Mutating an antibody Fv against 4-oxalocrotonate tautomerase

The target is bacterial 4-oxalocrotonate tautomerase: MPIISVALGEGQTSTKQREELIRRLTSVAIDITKLPAQAFTVLINELPNDNIGVAGKTLAELRGSGAL

The starting Fv, numbered sequentially along each chain, is: VH: QVQLQQSGGGLVQPGGSMKIFCAASGFTLSETLLDWVRQSPEKGLEWVAEIFAKQYGGETYYAESVKGRFTITRDDSKSRMSLQMNSLRAEDTGIYYCSGLDEYGEYWGQGTTVTVSS VL: DIQLTQTPLSLPVSLGDQASISCRSSQSLLDSKGNNYLHWYLQKPGQSPKLLIYKASNLYSGVPDRFSGSGSGTDFTLKISSVEAEDLGVYFCSQVFDKPTFGGGTKLEIK

Computed backbone of the complex, before any changes:
Amino acid sequence: MPIISVALGEGQTSTKQREELIRRLTSVAIDITKLPAQAFTVLINELPNDNIGVAGKTLAELRGSGAL
Amino acid sequence: QVQLQQSGGGLVQPGGSMKIFCAASGFTLSETLLDWVRQSPEKGLEWVAEIFAKQYGGETYYAESVKGRFTITRDDSKSRMSLQMNSLRAEDTGIYYCSGLDEYGEYWGQGTTVTVSS
Amino acid sequence: DIQLTQTPLSLPVSLGDQASISCRSSQSLLDSKGNNYLHWYLQKPGQSPKLLIYKASNLYSGVPDRFSGSGSGTDFTLKISSVEAEDLGVYFCSQVFDKPTFGGGTKLEIK
């Protein structure tokens, strides 16, 4: 069972966009692998912003760095 | 003479579209966290959208009320950011401010009014 | 989303009075390093908001030292030791621990 996993931050996408991701990622994977649609599971993980960091800094740190 | 200068805005009908702009001078836009914040009598100050500095991935985040309808974009070569607003609603009416944050300070534009009305 | 509740909504003062404004958060704004991601802004009529205090207690560059911030976790206070005419306007707290939100504002006005 192929699994396609997508990790996103809360606030990056709408519900409609996540639905479209599921549909379009499945469609692309069917076209490439030639497996039937029911073979694919798509997992969308929306993470709270405090669980997201870039370059060793959390989003809170990046938003709150101030003039220091 | 660090400054954010806003342009665009005006009257638009419900369901319509509009693009507003924020031009930067005196600082490096690509190294700056950029936000749109709007203000209305009904809701006060409301964060709308943000784009992170390029060095931190340049990712975009949106308030729930505007996700899927609004798109924040940064053009570093023109030192300008924009907000594309589609499917506008009466509750999107307000004064839109851009703001920027870098290691040297926090900067705010002067505000531009967007009115969504029949 | 994190809700911020400011009290009072209106604060009438005489010039020279001490003023105190409260901001309460629906969840803690404190990280494991001891930073509180709560900011204070002043908006004067016809102007954009201006940062006064960042991370609960740090005075932003150019802000007079009659302004001070205190508190941690969920309860925060902005104090003005002696109100001047230029301090009149609407004060907002803001958090950036998560997706940014603002308090409803406190109008500082002359009695």
């Amino acid at each position: 069972m192929p699994i396609i996993s997508v990790a996103l931050g809360e606030g990056q996408t709408s519900t409609k966009q996540r639905e479209e991701l599921i549909r379009r990622l499945t469609s692309v994977a069917i076209d490439i692998t030639k497996l039937p649609a029911q073979a694919f599971t798509v997992l969308i993980n929306e993470l709270p912003n405090d669980n997201i960091g870039v370059a060793g800094k959390t989003l809170a740190e990046l938003r709150g760095s101030g003039a220091l | 003479q660090v400054q954010l200068q806003q342009s665009g805005g005006g009257l638009v009908q419900p369901g319509g579209s509009m693009k507003i702009f924020c031009a930067a001078s005196g600082f490096t836009l690509s190294e700056t966290l950029l936000d749109w914040v709007r203000q209305s009598p009904e809701k006060g100050l409301e964060w709308v959208a943000e784009i992170f500095a390029k060095q931190y991935g340049g990712e975009t985040y949106y308030a729930e009320s505007v996700k899927g309808r609004f798109t924040i974009t940064r053009d570093d070569s023109k030192s300008r950011m924009s907000l594309q607003m589609n499917s506008l609603r009466a509750e999107d009416t307000g004064i839109y401010y851009c703001s920027g944050l870098d290691e040297y300070g926090e900067y705010w534009g002067q505000g531009t009014t967007v009115t969504v009305s029949s | 989303d994190i809700q911020l509740t400011q009290t009072p909504l209106s604060l009438p003062v005489s010039l020279g009075d001490q003023a105190s404004i409260s901001c309460r958060s629906s969840q803690s704004l404190l990280d494991s390093k001891g930073n509180n991601y709560l900011h204070w802004y002043l908006q004067k009529p016809g102007q954009s908001p201006k940062l006064l205090i960042y991370k609960a207690s740090n005075l932003y560059s150019g802000v007079p030292d009659r302004f001070s911030g205190s508190g941690s976790g969920t309860d925060f206070t902005l104090k003005i030791s002696s109100v001047e005419a230029e301090d009149l306007g609407v004060y907002f707290c803001s958090q950036v621990f998560d997706k940014p939100t603002f308090g409803g504002g406190t109008k500082l006005e002359i009695k």

All structures and binding outcomes here are computational predictions, and none has been measured.

Round 1 tries light-chain Tyr37Arg in CDR-L1, where the tyrosine rests on the target's Ala60, Glu61 and Gly64. Relative to the baseline, the starting Fv, it is predicted to bind worse. No reliable pose emerges. Arginine could in principle pair with Glu61, but a flat ring probably covers this helical surface better.

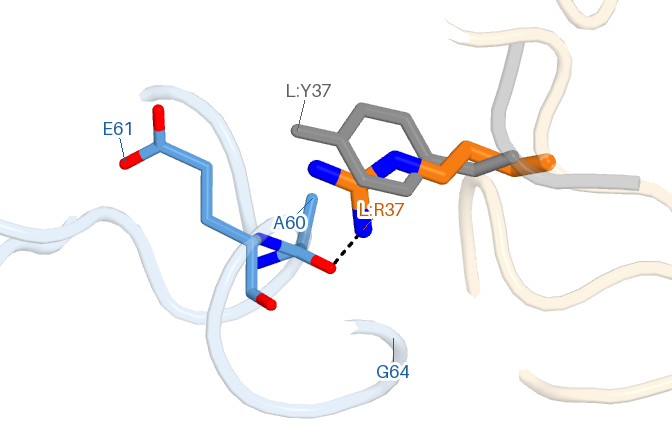
Light-chain Tyr37Arg by target Ala60, Glu61 and Gly64, with the old side chain gray, the new one orange and target residues blue. These views use one predicted model apiece and draw its polar contacts as dashes; the text follows the consensus of the predictions, so the two can differ.

Round 2 makes light-chain Asp98Leu in CDR-L3, replacing a carboxylate close to the target's Glu10. Of the two designs, the better predicted binder is the variant, which becomes the baseline. Leu98 packs against target Asn49 and Asp50 and hydrogen-bonds to Arg63 through its backbone, while heavy-chain Tyr61 loses touch with Asn49. The likely gain is relief of charge repulsion plus new packing.

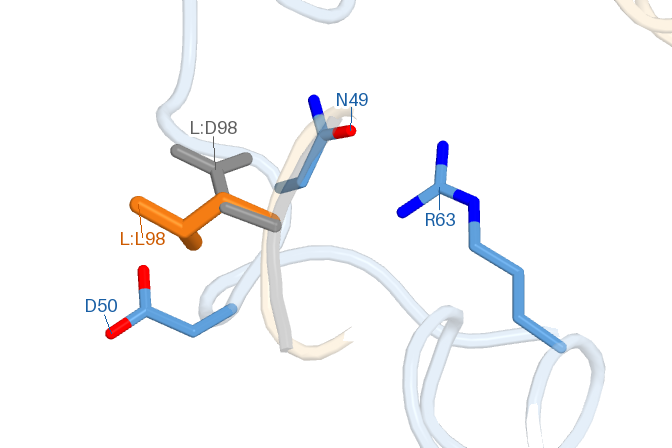
Light-chain Asp98Leu with target Asn49, Asp50 and Arg63.

Round 3 tests light-chain Val96Glu, at a CDR-L3 valine lying against the target's Arg63. The variant binds much worse in the prediction, and cannot be placed with confidence. An acid beside an arginine looks attractive, but in these surroundings the longer, charged side chain may not be accommodated.

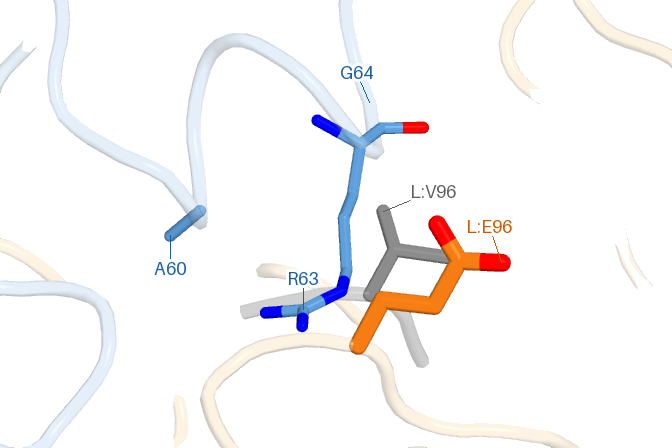
Light-chain Val96Glu with target Ala60, Arg63 and Gly64.

Round 4 brings light-chain Leu98Lys/Pro100Ile. The leucine touches target Asn49, Asp50 and Arg63, and the proline packs on Arg63. Carrying both, the Fv is expected to bind worse than the baseline, and its pose is uncertain. Lost leucine packing or a loosened CDR-L3 could each be responsible.

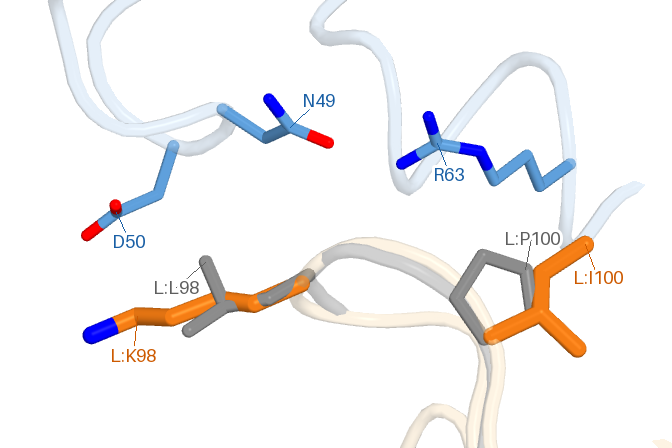
Light-chain Leu98Lys/Pro100Ile with target Asn49, Asp50 and Arg63.

Round 5 is light-chain Tyr60Asp in CDR-L2, whose ring contacts the target's last residue, Leu68. Predicted binding suffers badly, leaving no dependable pose. A small charged side chain is presumably a poor partner for that leucine.

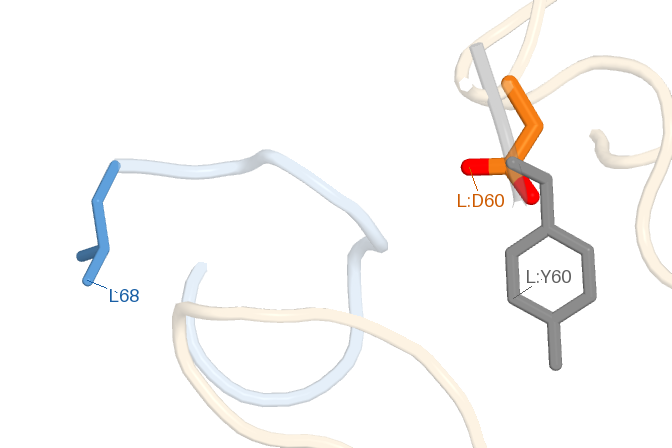
Light-chain Tyr60Asp with target Leu68.

Round 6 combines light-chain Val96Glu/Lys99Leu. The valine sits on target Arg63, while the lysine only grazes Glu10, Gly11, Asn49 and Arg63. Against the baseline, the pair is predicted to bind far worse, again without a settled pose. Glu96 alone did likewise, so this says little about Leu99.

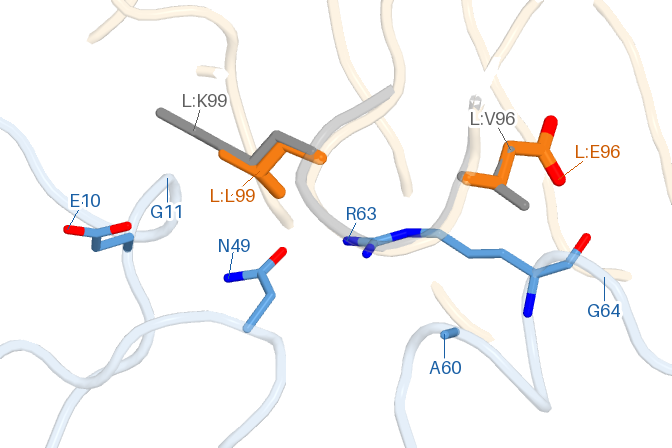
Light-chain Val96Glu/Lys99Leu laid onto the earlier design's pose, with target Glu10, Gly11, Asn49, Ala60, Arg63 and Gly64.

Round 7 moves to CDR-H2 with heavy-chain Gly57Pro/Glu59Ala. The glycine brushes target Val54, and the glutamate hydrogen-bonds to Gln12. The better predicted binder is the baseline, by a wide margin. The variant has no convincing placement. Alanine cannot make that hydrogen bond, and proline may distort the loop, but the two effects are not separated.

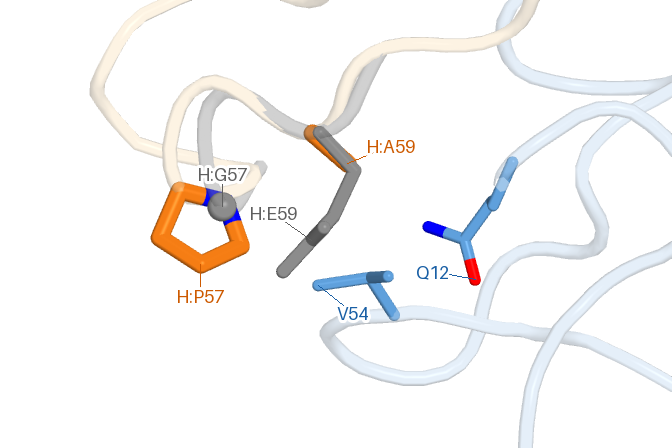
Heavy-chain Gly57Pro/Glu59Ala laid onto the earlier design's pose, with target Gln12 and Val54.

Round 8 tries light-chain Tyr37Gly/Tyr54Ile. Tyr37 covers target Ala60, Glu61 and Gly64, while Tyr54, in the framework, packs on Leu68 and hydrogen-bonds to its backbone. The variant is computed to bind much worse, with no trustworthy pose. Removing two rings and their hydroxyls probably leaves too little to hold the target's C-terminal stretch.

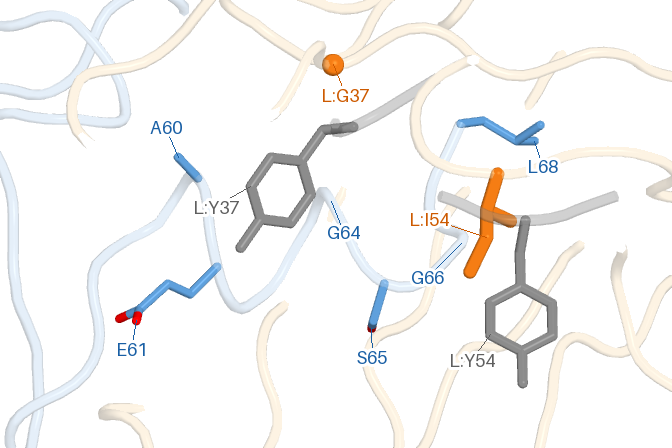
Light-chain Tyr37Gly/Tyr54Ile with target Ala60, Glu61, Gly64, Ser65, Gly66 and Leu68.

Round 9 makes heavy-chain Leu33Ser/Leu101Ser, in CDR-H1 and CDR-H3. Both leucines touch target Arg63, and Leu101 also reaches Leu68. With the two serines, the Fv is expected to bind far worse than the baseline, and no pose is well supported. Losing so much nonpolar surface at once is a plausible cause, though neither position can be singled out.

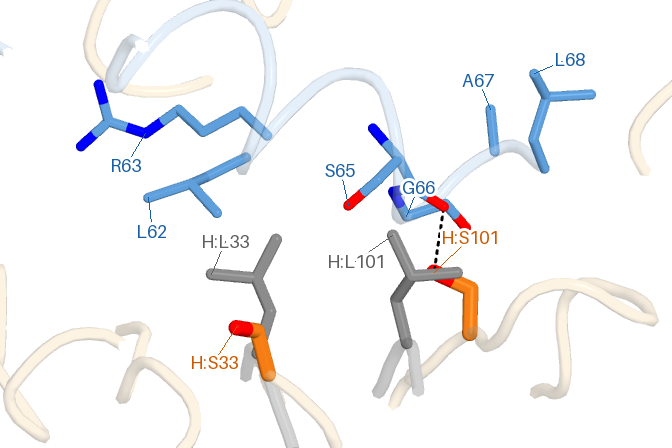
Heavy-chain Leu33Ser/Leu101Ser with target Leu62, Arg63, Ser65, Gly66, Ala67 and Leu68.

Round 10 pairs heavy-chain Glu31Asp with light-chain Lys99Leu. The CDR-H1 glutamate has no consistent target contact, and the lysine merely skims the target's Glu10, Gly11, Asn49 and Arg63. Predicted binding improves, and both mutations enter the baseline. Asp31 still makes no steady contact, but Leu99 settles onto Glu10, Gly11 and Asn49, and light-chain Tyr54 picks up target Ala67. The leucine's packing is the visible explanation, although the aspartate may contribute indirectly.

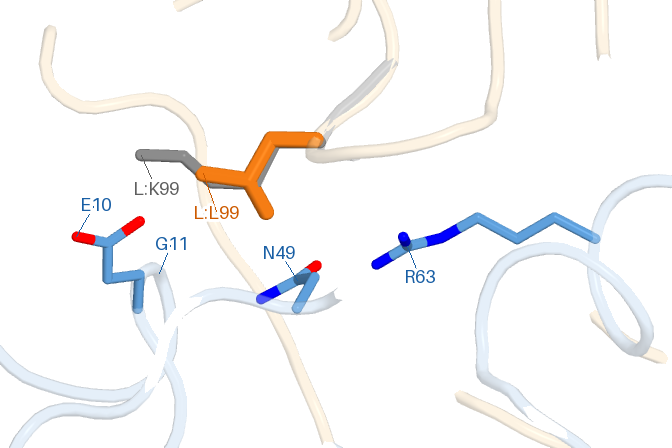
Light-chain Lys99Leu with target Glu10, Gly11, Asn49 and Arg63.

Round 11 joins heavy-chain Phe52Tyr to light-chain Tyr37Phe. The CDR-H2 phenylalanine lies on target Leu59, Leu62 and Arg63, and the tyrosine on Ala60 and Glu61. Relative to the baseline, the pair is predicted to bind far worse, and the pose becomes unreliable. One hydroxyl is added and another removed. The added one may be unwelcome among the leucines, but the contacts do not explain so large a drop.

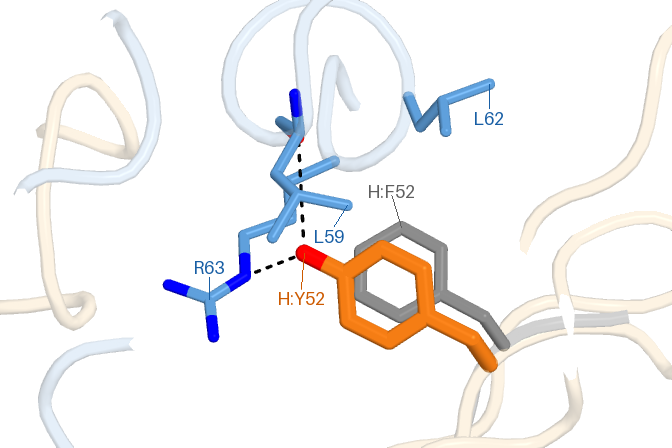
Heavy-chain Phe52Tyr with target Leu59, Leu62 and Arg63.

Round 12 tests heavy-chain Leu33Met with light-chain Leu98Lys. Both leucines contact target Arg63, the light-chain one also packing on Asn49 and Asp50. Of the two designs, the baseline is the better predicted binder. Met33 still touches Arg63, and Lys98 keeps the backbone hydrogen bond, but the packing on Asn49 and Asp50 goes, as does light-chain Phe97's contact with Asp50. Together with round 4, this suggests that packing matters more at position 98 than an opposite charge, though lysine is never tried there alone.

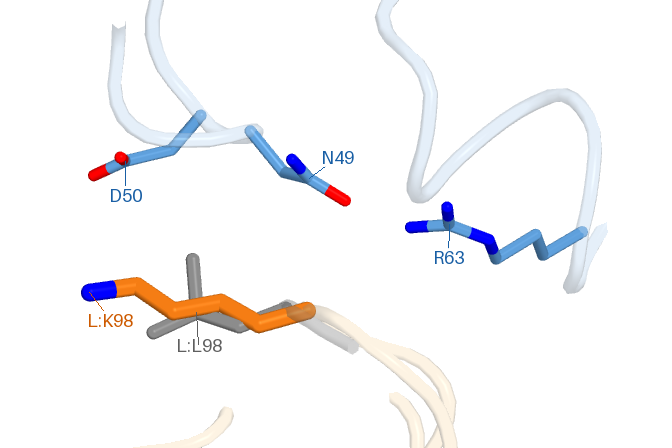
Light-chain Leu98Lys with target Asn49, Asp50 and Arg63.

Round 13 introduces heavy-chain Glu59Lys/Gly105Lys. The glutamate hydrogen-bonds to target Gln12, while the CDR-H3 glycine has no lasting contact. The variant binds much worse in the model and finds no clear pose. As in round 7, the Gln12 partner is replaced along with a glycine, so either a lost hydrogen bond or a disturbed loop could be the cause.

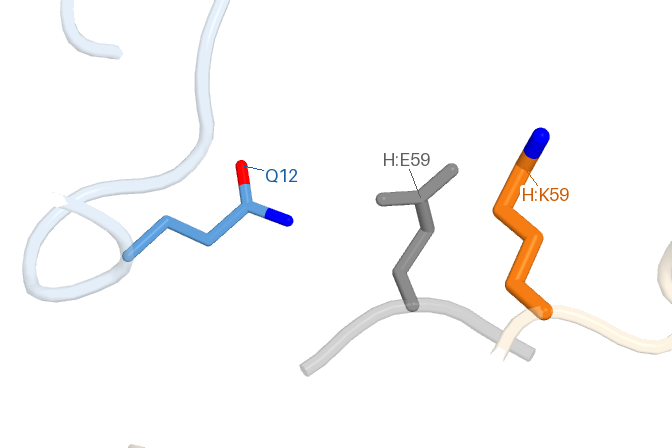
Heavy-chain Glu59Lys with target Gln12.

Round 14 combines heavy-chain Leu33Gly with light-chain Val96Glu, where both old residues pack against target Arg63. Carrying the pair, the Fv is predicted to bind better and becomes the baseline. Gly33 makes no steady contact. Glu96 lies along Arg63 and Gly64 and hydrogen-bonds to the backbone of Ser65, with no salt bridge to the arginine. Heavy-chain Leu101 shifts from Arg63 to Leu68, and light-chain Tyr37 and His39 gain Gly66 and Ser65 respectively, while light-chain Tyr54 releases Ala67.

Glu96 scored poorly in rounds 3 and 6, both times with heavy-chain Leu33 present. Removing that leucine perhaps gives the target's tail room to resettle around the glutamate. Heavy-chain Asp31 is also new since those rounds, however, and Gly33 is never tested alone.

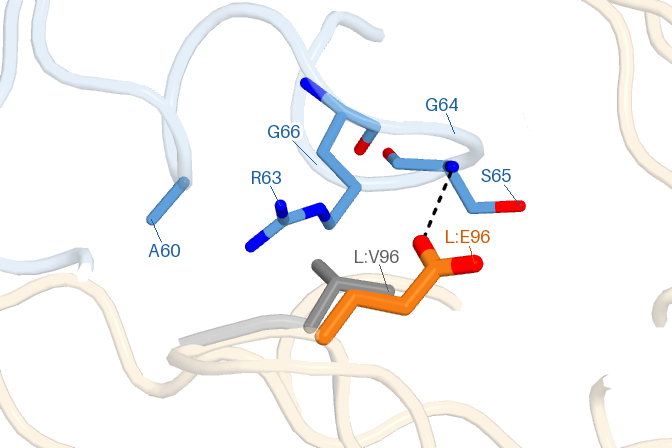
Light-chain Val96Glu with target Ala60, Arg63, Gly64, Ser65 and Gly66.

Round 15 puts heavy-chain Phe52Asn with light-chain Glu96Leu. The phenylalanine covers target Leu59, Leu62 and Arg63, and the glutamate contacts Arg63, Gly64 and the Ser65 backbone. Predicted binding suffers greatly, and no firm pose remains. Asparagine gives up the aromatic packing and leucine the hydrogen bond, and either loss might suffice.

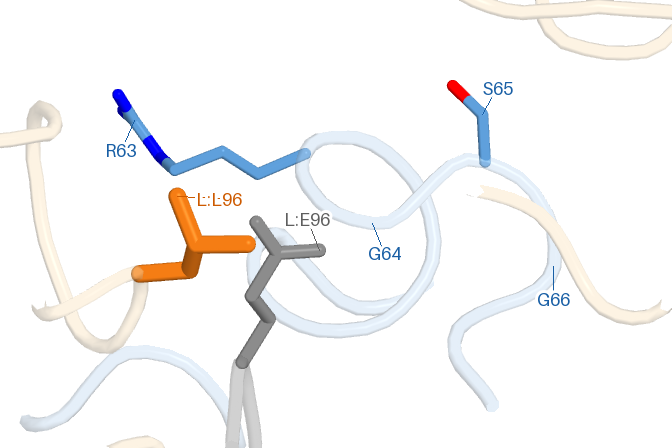
Light-chain Glu96Leu with target Arg63, Gly64, Ser65 and Gly66.

Round 16 tries light-chain Lys55Asn in CDR-L2. The lysine packs on target Gly66 and hydrogen-bonds to the backbone of Gly66 and Leu68. Relative to the baseline, the variant is expected to bind far worse, and its placement is uncertain. Asparagine probably lacks the reach and positive charge that suit those backbone oxygens.

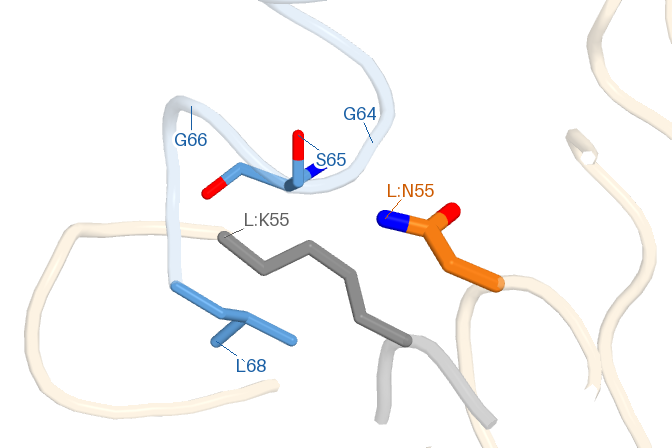
Light-chain Lys55Asn with target Gly64, Ser65, Gly66 and Leu68.

The best design is the round 14 variant, with heavy-chain Glu31Asp/Leu33Gly and light-chain Val96Glu/Asp98Leu/Lys99Leu. It is predicted to bind far better than the starting Fv, although its modelled interface is only moderately confident.

Its sequence is: VH: QVQLQQSGGGLVQPGGSMKIFCAASGFTLSDTGLDWVRQSPEKGLEWVAEIFAKQYGGETYYAESVKGRFTITRDDSKSRMSLQMNSLRAEDTGIYYCSGLDEYGEYWGQGTTVTVSS VL: DIQLTQTPLSLPVSLGDQASISCRSSQSLLDSKGNNYLHWYLQKPGQSPKLLIYKASNLYSGVPDRFSGSGSGTDFTLKISSVEAEDLGVYFCSQEFLLPTFGGGTKLEIK

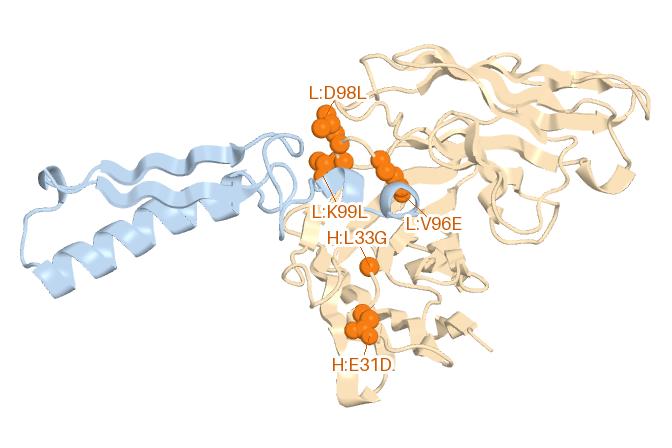
The whole final complex, with the target pale blue, the binder pale orange and side chains that differ from the start as orange spheres.

For this target, the predictions favor a binder that wraps the C-terminal stretch from Leu59 to Leu68. Target Arg63 takes a salt bridge from heavy-chain Glu50 and packing from heavy-chain Phe52 and light-chain Pro100, with Phe52 also covering Leu59 and Leu62. Target Ala60 and Glu61 suit light-chain Tyr37, with light-chain Lys33 pairing with Glu61. Target Leu68 favors rings and aliphatic groups, here light-chain Tyr54 and Tyr60 and heavy-chain Leu101. The tail's backbone wants long polar partners: light-chain Lys55, and light-chain Glu96, which is favored only in the design that also has heavy-chain Gly33.

Around target Glu10, Gly11, Asn49 and Asp50, the predictions prefer leucines at light-chain 98 and 99 to the charged residues tried. Heavy-chain Tyr61 and Glu59 hold the same target loop through Gln12 and its neighbours. They argue against an acid near target Glu10, against stripping the contacting aromatics or shortening light-chain Lys55, and against adding a charge simply because the opposite one is nearby.